A methionine, accompanied by leucines, isoleucines and a cysteine, marked the site examined on the target, an MPN domain-containing protein from Clostridia. A 67-residue minibinder was mutated against this protein, with each variant built from the running best and compared with it. All structures and binding effects, however credible, were computed rather than measured.

Target sequence: MSLLSTAALLEEQILDSPQAVVELMAKELSQYDREVFCILNMKNNGQIINMNLVSVGTINASLVIPMEVFKSSILANASAIIGLHNHPSGNVKPSKEDMIVTRKRQKCGQLLGIELLDHIIVGGTNGKMLNMTGRMDWER

Starting binder sequence: MTPQERLLRKIQRNIERVQAYKREVEAKIAANGGEENEEAYPDALILREVKMFIRFLRRLYAEVANQ

In silico complex, binder last:
């Protein structure tokens, strides 16, 4: 399954469970040998509108500026987003830069009325995930 | 209201919110003795990002309006 196939399933409303979508995207991201950063745009009722691939192959996903993160969200008229990126190493511990950037994106979302519900770091093939804000309550 | 008009209204509202935040950051910098004071340096970086974000939102507005 590819990110493009996942995006198509979302547009066809075949995948409608937010938890199932996050789990599928985490599985897809875990297969990349470089950092990939995606967001899920969401309605105020919690349904997922679409997925946007923000960057592929950058040295560090935390370098993506807020404008590039929220562009698709504004255009989709999203009320909230979930961010995801992988660490190819398998280590899901956030760096200092990951923490700083997530706080900036959270503040930016508050200003835009597009809430950042959580940011998820995906390990490589080890199946680990980390919810950076803890707002999406599920098992590690 | 059309979907385009609704989106334009939302973008304009976002511009106004970010402009208000810009003024808050400017006031904080002024209270700390200006942009070159080290206590104001992190806020000066924030101010630069906020200004770029406003410019981005205005460009986005124009793009949507031309559809």
């Amino acid at each position: 399954m590819s990110l493009l196939s996942t995006a198509a399933l979302l547009e066809e409303q075949i995948l409608d469970s937010p938890q199932a979508v996050v789990e599928l995207m985490a599985k897809e991201l875990s297969q990349y040998d470089r950092e990939v950063f995606c967001i899920l745009n969401m309605k105020n009722n919690g349904q997922i509108i679409n997925m946007n691939l923000v960057s592929v192959g950058t040295i560090n996903a935390s370098l993506v500026i807020p404008m590039e993160v929220f562009k698709s969200s504004i255009l989709a008229n999203a009320s909230a987003i979930i961010g995801l990126h992988n660490h190819p190493s398998g280590n899901v511990k956030p760096s200092k830069e990951d923490m700083i950037v997530t706080r900036k994106r959270q503040k930016c979302g508050q200003l835009l009325g597009i809430e950042l519900l959580d940011h998820i770091i995906v390990g490589g093939t080890n199946g680990k995930m980390l919810n950076m804000t803890g707002r999406m309550d599920w098992e590690r | 209201m059309t979907p385009q008009e609704r989106l334009l209204r939302k973008i304009q509202r976002n511009i106004e919110r970010v402009q208000a935040y810009k003024r808050e950051v400017e006031a904080k910098i002024a209270a700390n003795g200006g942009e070159e004071n080290e206590e104001a340096y992190p806020d000066a970086l924030i101010l630069r990002e906020v200004k770029m974000f406003i410019r981005f939102l205005r460009r986005l507005y124009a793009e949507v309006a031309n559809q």

K10L, in the binder's first helix, was predicted to diminish binding. Neither this variant nor the starting design could be placed on the target with confidence, so no contact explained the cost of exchanging lysine for leucine. The starting design remained the running best.

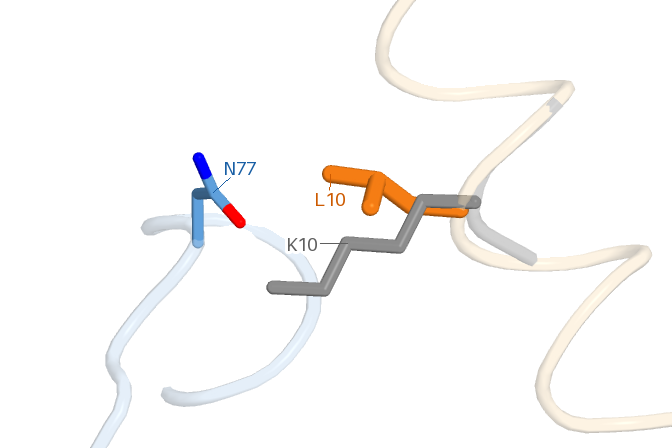
K10L is shown near target N77 with the old binder laid onto the new pose, the old side chain in gray, the new one in orange and target residues in blue. In every panel, a dashed line is a polar contact in that particular model; the text counts only contacts that most of the models share.

K10W put a large aromatic ring at the same position, and the predicted effect was negative. The binding mode was again uncertain, leaving the loss unexplained, and K10 was retained.

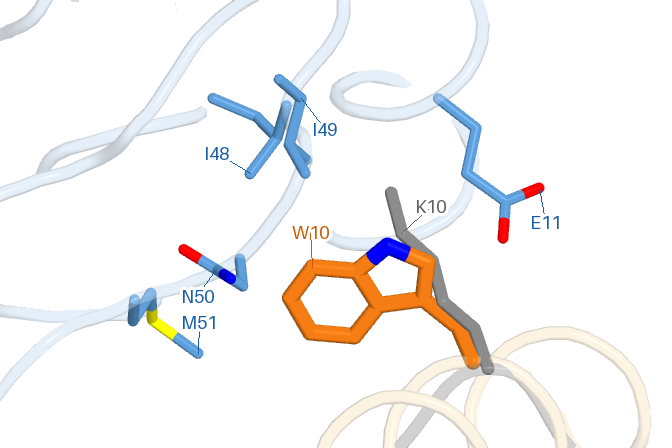
K10W is shown with target E11, I48, I49, N50 and M51, with the old binder laid onto the new pose.

F53L, in the second helix, was predicted to boost binding. The binder now adopted a defined pose in which L53 packed against target C108, a pairing that suited two largely nonpolar side chains. Without a reliable earlier pose, it was unclear why leucine outperformed phenylalanine here. This variant became the running best.

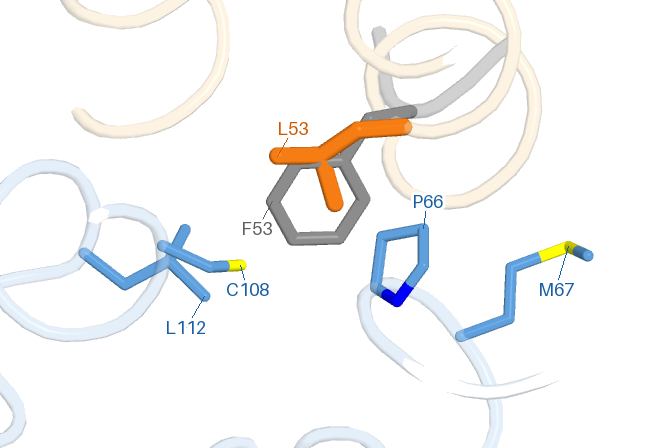
F53L is shown with target P66, M67, C108 and L112.

With N14F, in the first helix, computed binding went down. N14 had rested against target L112, whereas the phenylalanine variant had no dependable placement. A hydrophobic neighbor on the target was evidently not enough to make a more hydrophobic side chain useful, and the mutation was dropped.

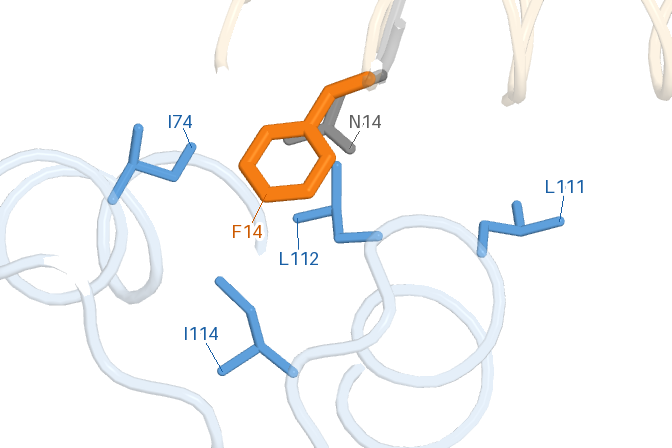
N14F is shown with target I74, L111, L112 and I114.

E35K in the loop and L53M in the second helix together gave a predicted gain. M53 kept the contact with target C108 and also reached target M67, L111 and L112. The pose shifted, bringing binder K10, F56 and L57 against target N77, E68 and M67, respectively, while binder I11 left target I74. The longer, flexible methionine may have fitted the nonpolar patch better than leucine. Position 35 made no stable contact in either form, but its contribution could not be separated. Both mutations were carried forward.

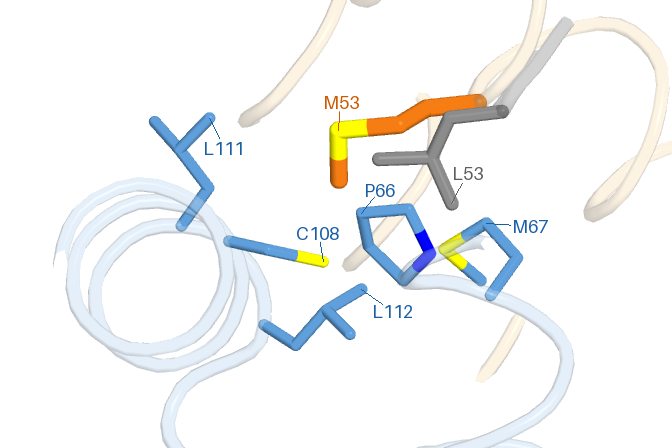
L53M is shown with target P66, M67, C108, L111 and L112.

Predicted binding was much weaker with L7E and V18E, both in the first helix. L7 had packed against target I74 and L75, and V18 had grazed target L111, but the variant could no longer be positioned reliably. Burying a carboxylate against nonpolar side chains costs it its water, which probably contributed, although either mutation could have been responsible. Neither was kept.

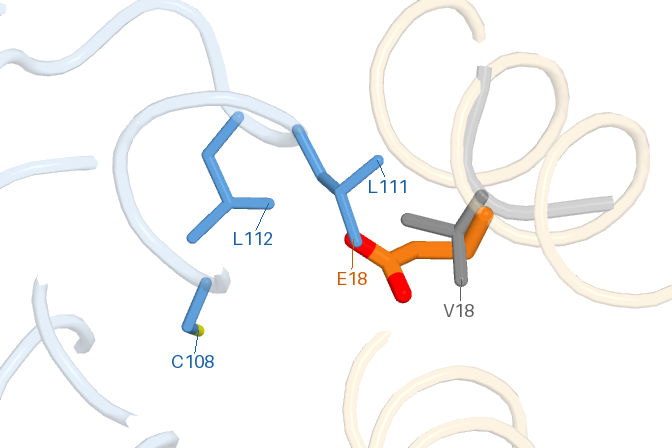
V18E is shown with target C108, L111 and L112, with the variant laid onto the earlier design's pose.

Y21R, further along the first helix, produced a large predicted loss. Y21 had lain against target K107 and L111, and arginine retained only the L111 contact. An aromatic ring can pack along the hydrocarbon stem of a lysine, whereas arginine brings a like charge and may have been repelled. Y21 stayed in the running best.

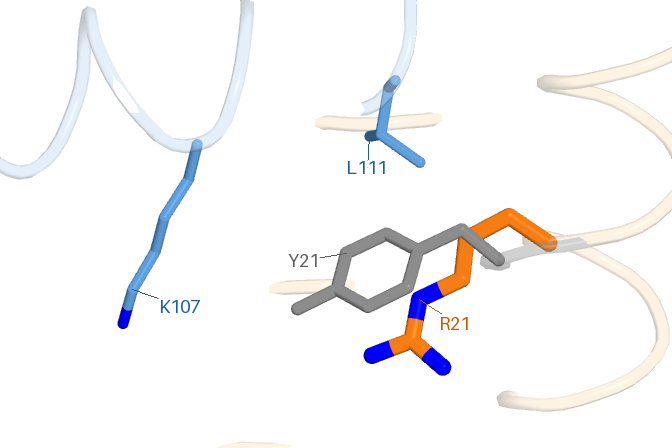
Y21R is shown with target K107 and L111.

E63D, near the end of the second helix, left computed binding essentially unchanged. The shorter aspartate lost the salt bridge that glutamate had formed with target K71. Packing of binder F56 against target E68 and of binder L60 against target K71 also disappeared, while binder I11 regained target I74. The salt bridge appeared dispensable, or its loss was offset, and the variant was not adopted.

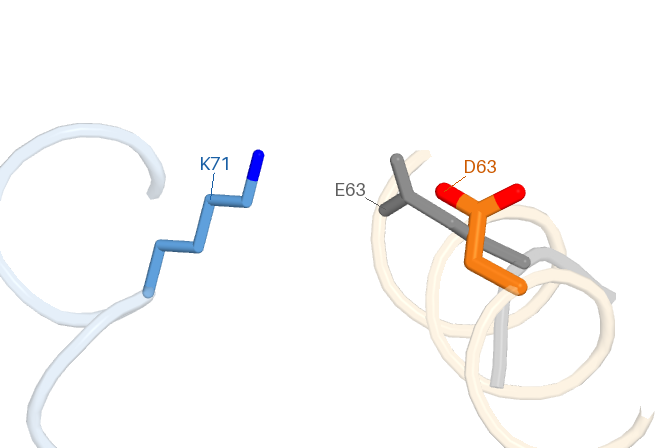
E63D is shown with target K71.

N14Y and M53F, one in each helix, had a neutral predicted effect. Y14 added target I74 to the existing contact with target L112, and F53 touched target M67, C108, L111 and L112 as methionine had. Elsewhere, binder L7, K10 and L57 lost their packing against target L75, N77 and M67, respectively. The two rings seemed to redistribute contacts without a net benefit, and the running best stood.

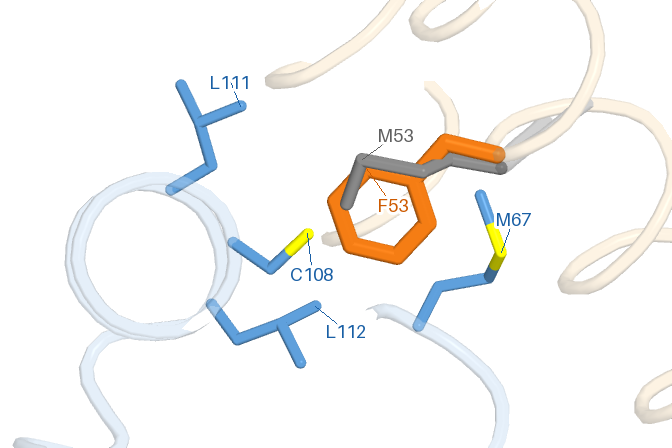
M53F is shown with target M67, C108, L111 and L112.

With F56Y and E63G, both in the second helix, predicted binding stayed about level. Y56 preserved the ring's packing against target M67, E68 and K71 and added a hydrogen bond to E68, while G63 gave up the salt bridge to target K71. Binder I11 gained target I74, and binder K10 stopped packing against target N77. These changes may have cancelled, or each may have mattered little. Neither mutation was retained.

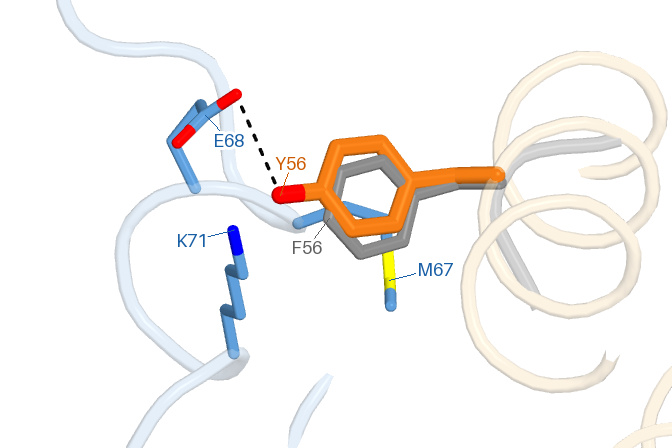
F56Y is shown with target M67, E68 and K71.

L57P, within the second helix, was predicted to diminish binding sharply. L57 had contacted target M67 and L112, and no trustworthy pose remained after its replacement. Proline lacks the backbone amide hydrogen that a helix uses for bonding, so it probably distorted the helix as well as removing nonpolar packing. The variant was discarded.

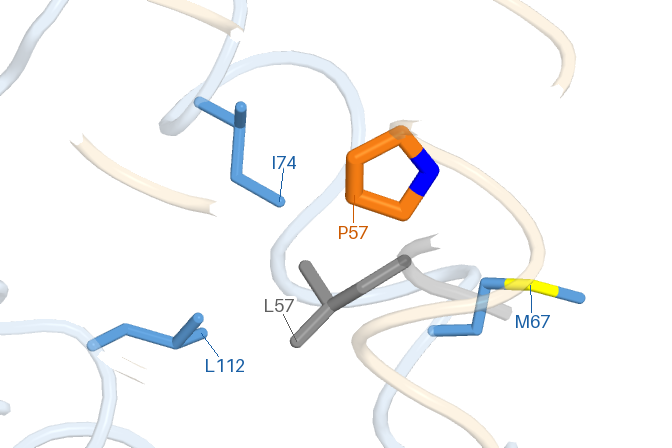
L57P is shown with target M67, I74 and L112.

L57Y combined with E63Y had a strongly negative predicted effect. The packing of L57 against target M67 and L112 and the salt bridge from E63 to target K71 gave way to an uncertain binding mode. Because other replacements of E63 had been tolerated, crowding by tyrosine at position 57 was the likelier cause, though it was not tested alone. Both mutations were dropped.

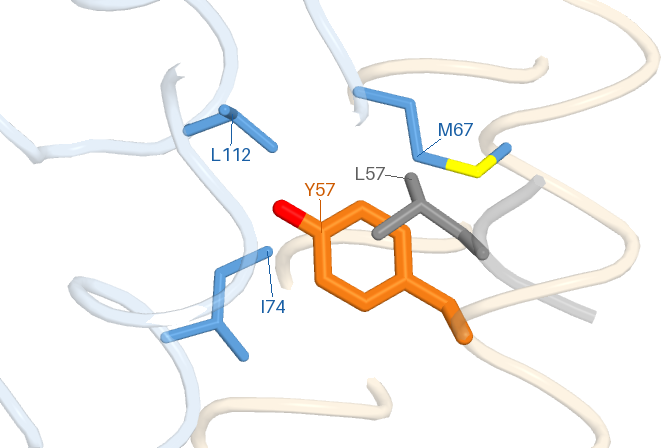
L57Y is shown with target M67, I74 and L112.

K28E reversed a charge in the first helix, and computed binding went up substantially. Neither side chain made a lasting contact with the target. Elsewhere, binder L45 in the loop gained packing against target K104 and K107, binder I11 regained target I74, and binder K10 ceased to pack against target N77. The reversal may have eased long-range repulsion from the target lysines or helped position the loop, but the contacts did not establish a mechanism. This variant became the running best.

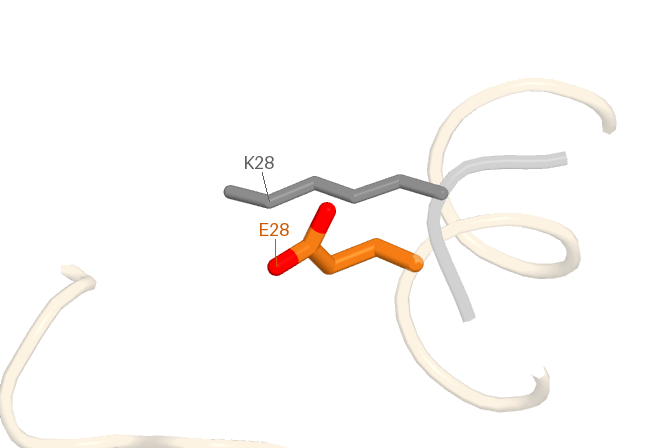
K28E is shown with no target residue close enough to be drawn.

I46S in the loop, together with M53F, made predicted binding stronger. I46 had only brushed target K104, and serine made no persistent contact. F53 met the same target residues as methionine: M67, C108, L111 and L112. Binder M52 gained target I65 and binder F56 gained target I74, while binder L57 lost target M67. Neither mutation could be credited alone, and the mixed history of F53 suggested that its value depended on the surrounding sequence. Both were carried forward.

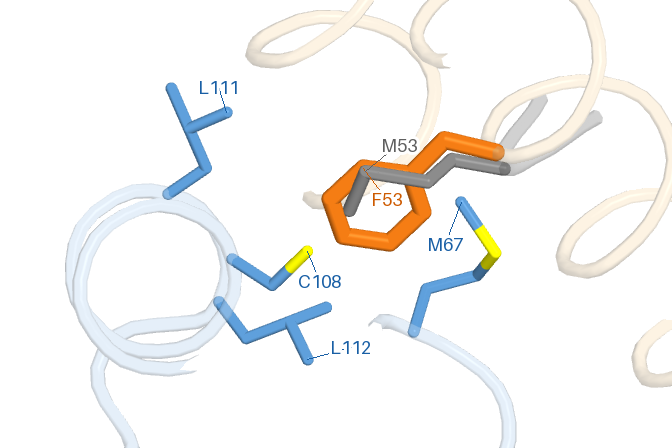
M53F is shown with target M67, C108, L111 and L112.

E63T made no appreciable difference to predicted binding. Threonine lost the salt bridge to target K71 and formed no stable contact in its place. This single mutation supported the inference that the ion pair contributed little, as is common where water competes for both charges. The running best kept E63.

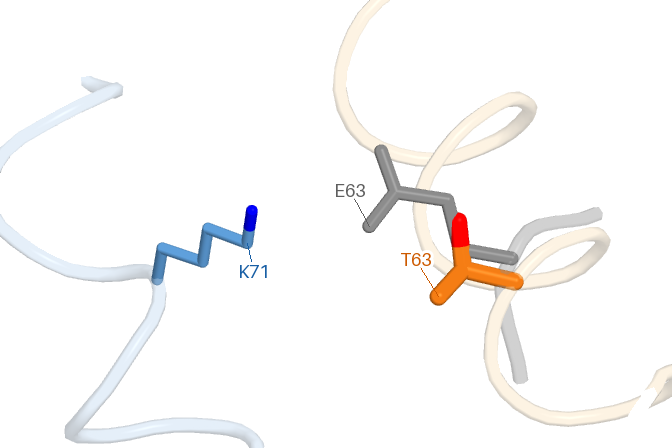
E63T is shown with target K71.

For K10L in the first helix and E39A in the loop, the predicted effect was neutral. K10 had hydrogen-bonded to target N77, which leucine only skimmed, and position 39 had no steady partner before or after. K10L had been unfavorable in the starting design, so its effect may have depended on the background or been masked by E39A. The pair was not adopted.

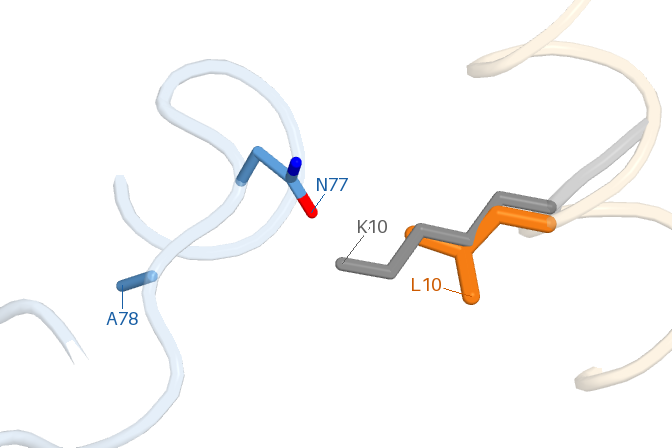
K10L is shown with target N77 and A78.

Computed binding held roughly steady with N14W. Tryptophan kept the packing against target L112, added a hydrogen bond to that residue's backbone and reached target I74. Binder L7 and I11 both lost contact with I74, suggesting that the indole ring took over surface already covered by its neighbors. N14 was retained.

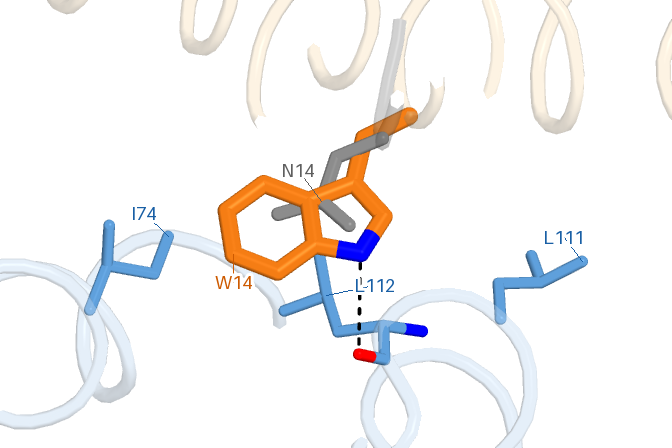
N14W is shown with target I74, L111 and L112.

N37D added a negative charge to the loop and gave neither a clear predicted gain nor a loss. Neither asparagine nor aspartate engaged the target consistently, in keeping with that outcome, and the mutation was not kept.

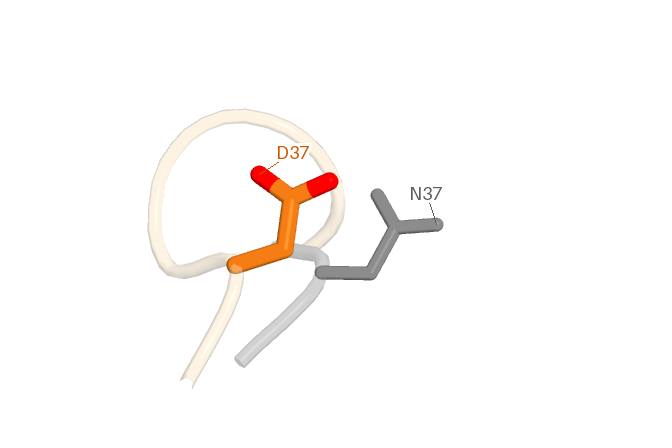
N37D is shown with no target residue near enough to be drawn.

The best design overall was the variant produced by I46S and M53F, which had a confidently modelled interface and far stronger predicted binding than the starting design. Because position 53 had returned to phenylalanine, it differed from the start only by K28E, E35K and I46S. None of these three residues made steady contact with the target, so their combined benefit was presumably indirect, perhaps through charge distribution or loop conformation.

Final binder sequence: MTPQERLLRKIQRNIERVQAYKREVEAEIAANGGKENEEAYPDALSLREVKMFIRFLRRLYAEVANQ

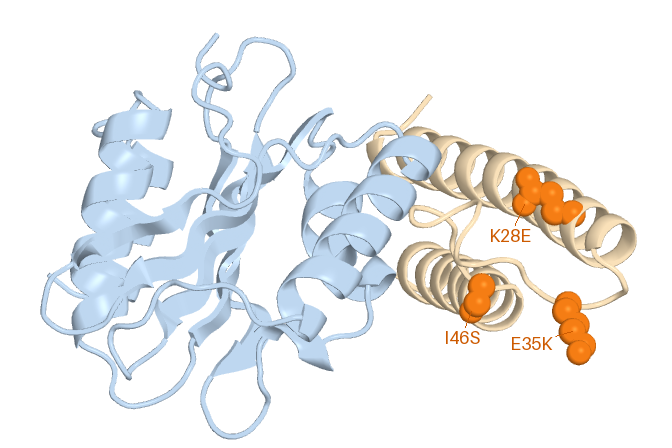
The whole final complex is shown with the target in pale blue, the binder in pale orange and the side chains that differ from the start as orange spheres.

Taken together, the predictions favored a binder that covered the target's nonpolar patch with two intact helices. At the center, binder position 53 suited a large hydrophobic side chain, phenylalanine or methionine, spanning target M67, C108, L111 and L112. Beside it, the favored residues were leucine at 57 against target L112 and an aromatic ring at 56 across target M67, E68 and K71. Binder L7, I11 and L60 covered target I74, binder M52 met target I65, and binder Y21 and L45 packed around target K107, with Y21 also reaching target L111.

Polar contacts completed the modelled interface. Binder E49 and R59 formed salt bridges with target K104 and E68, and binder R17 hydrogen-bonded to the backbone of target Q110 and L111, although none of the three was tested by mutation. The salt bridge from binder E63 appeared optional, and larger rings at binder position 14 brought no predicted gain. Outside the contact surface, the predictions favored glutamate at 28, in a design that also carried K35 and S46. They disfavored paired acidic residues at binder positions 7 and 18, arginine at 21, proline at 57, and tyrosines placed together at 57 and 63.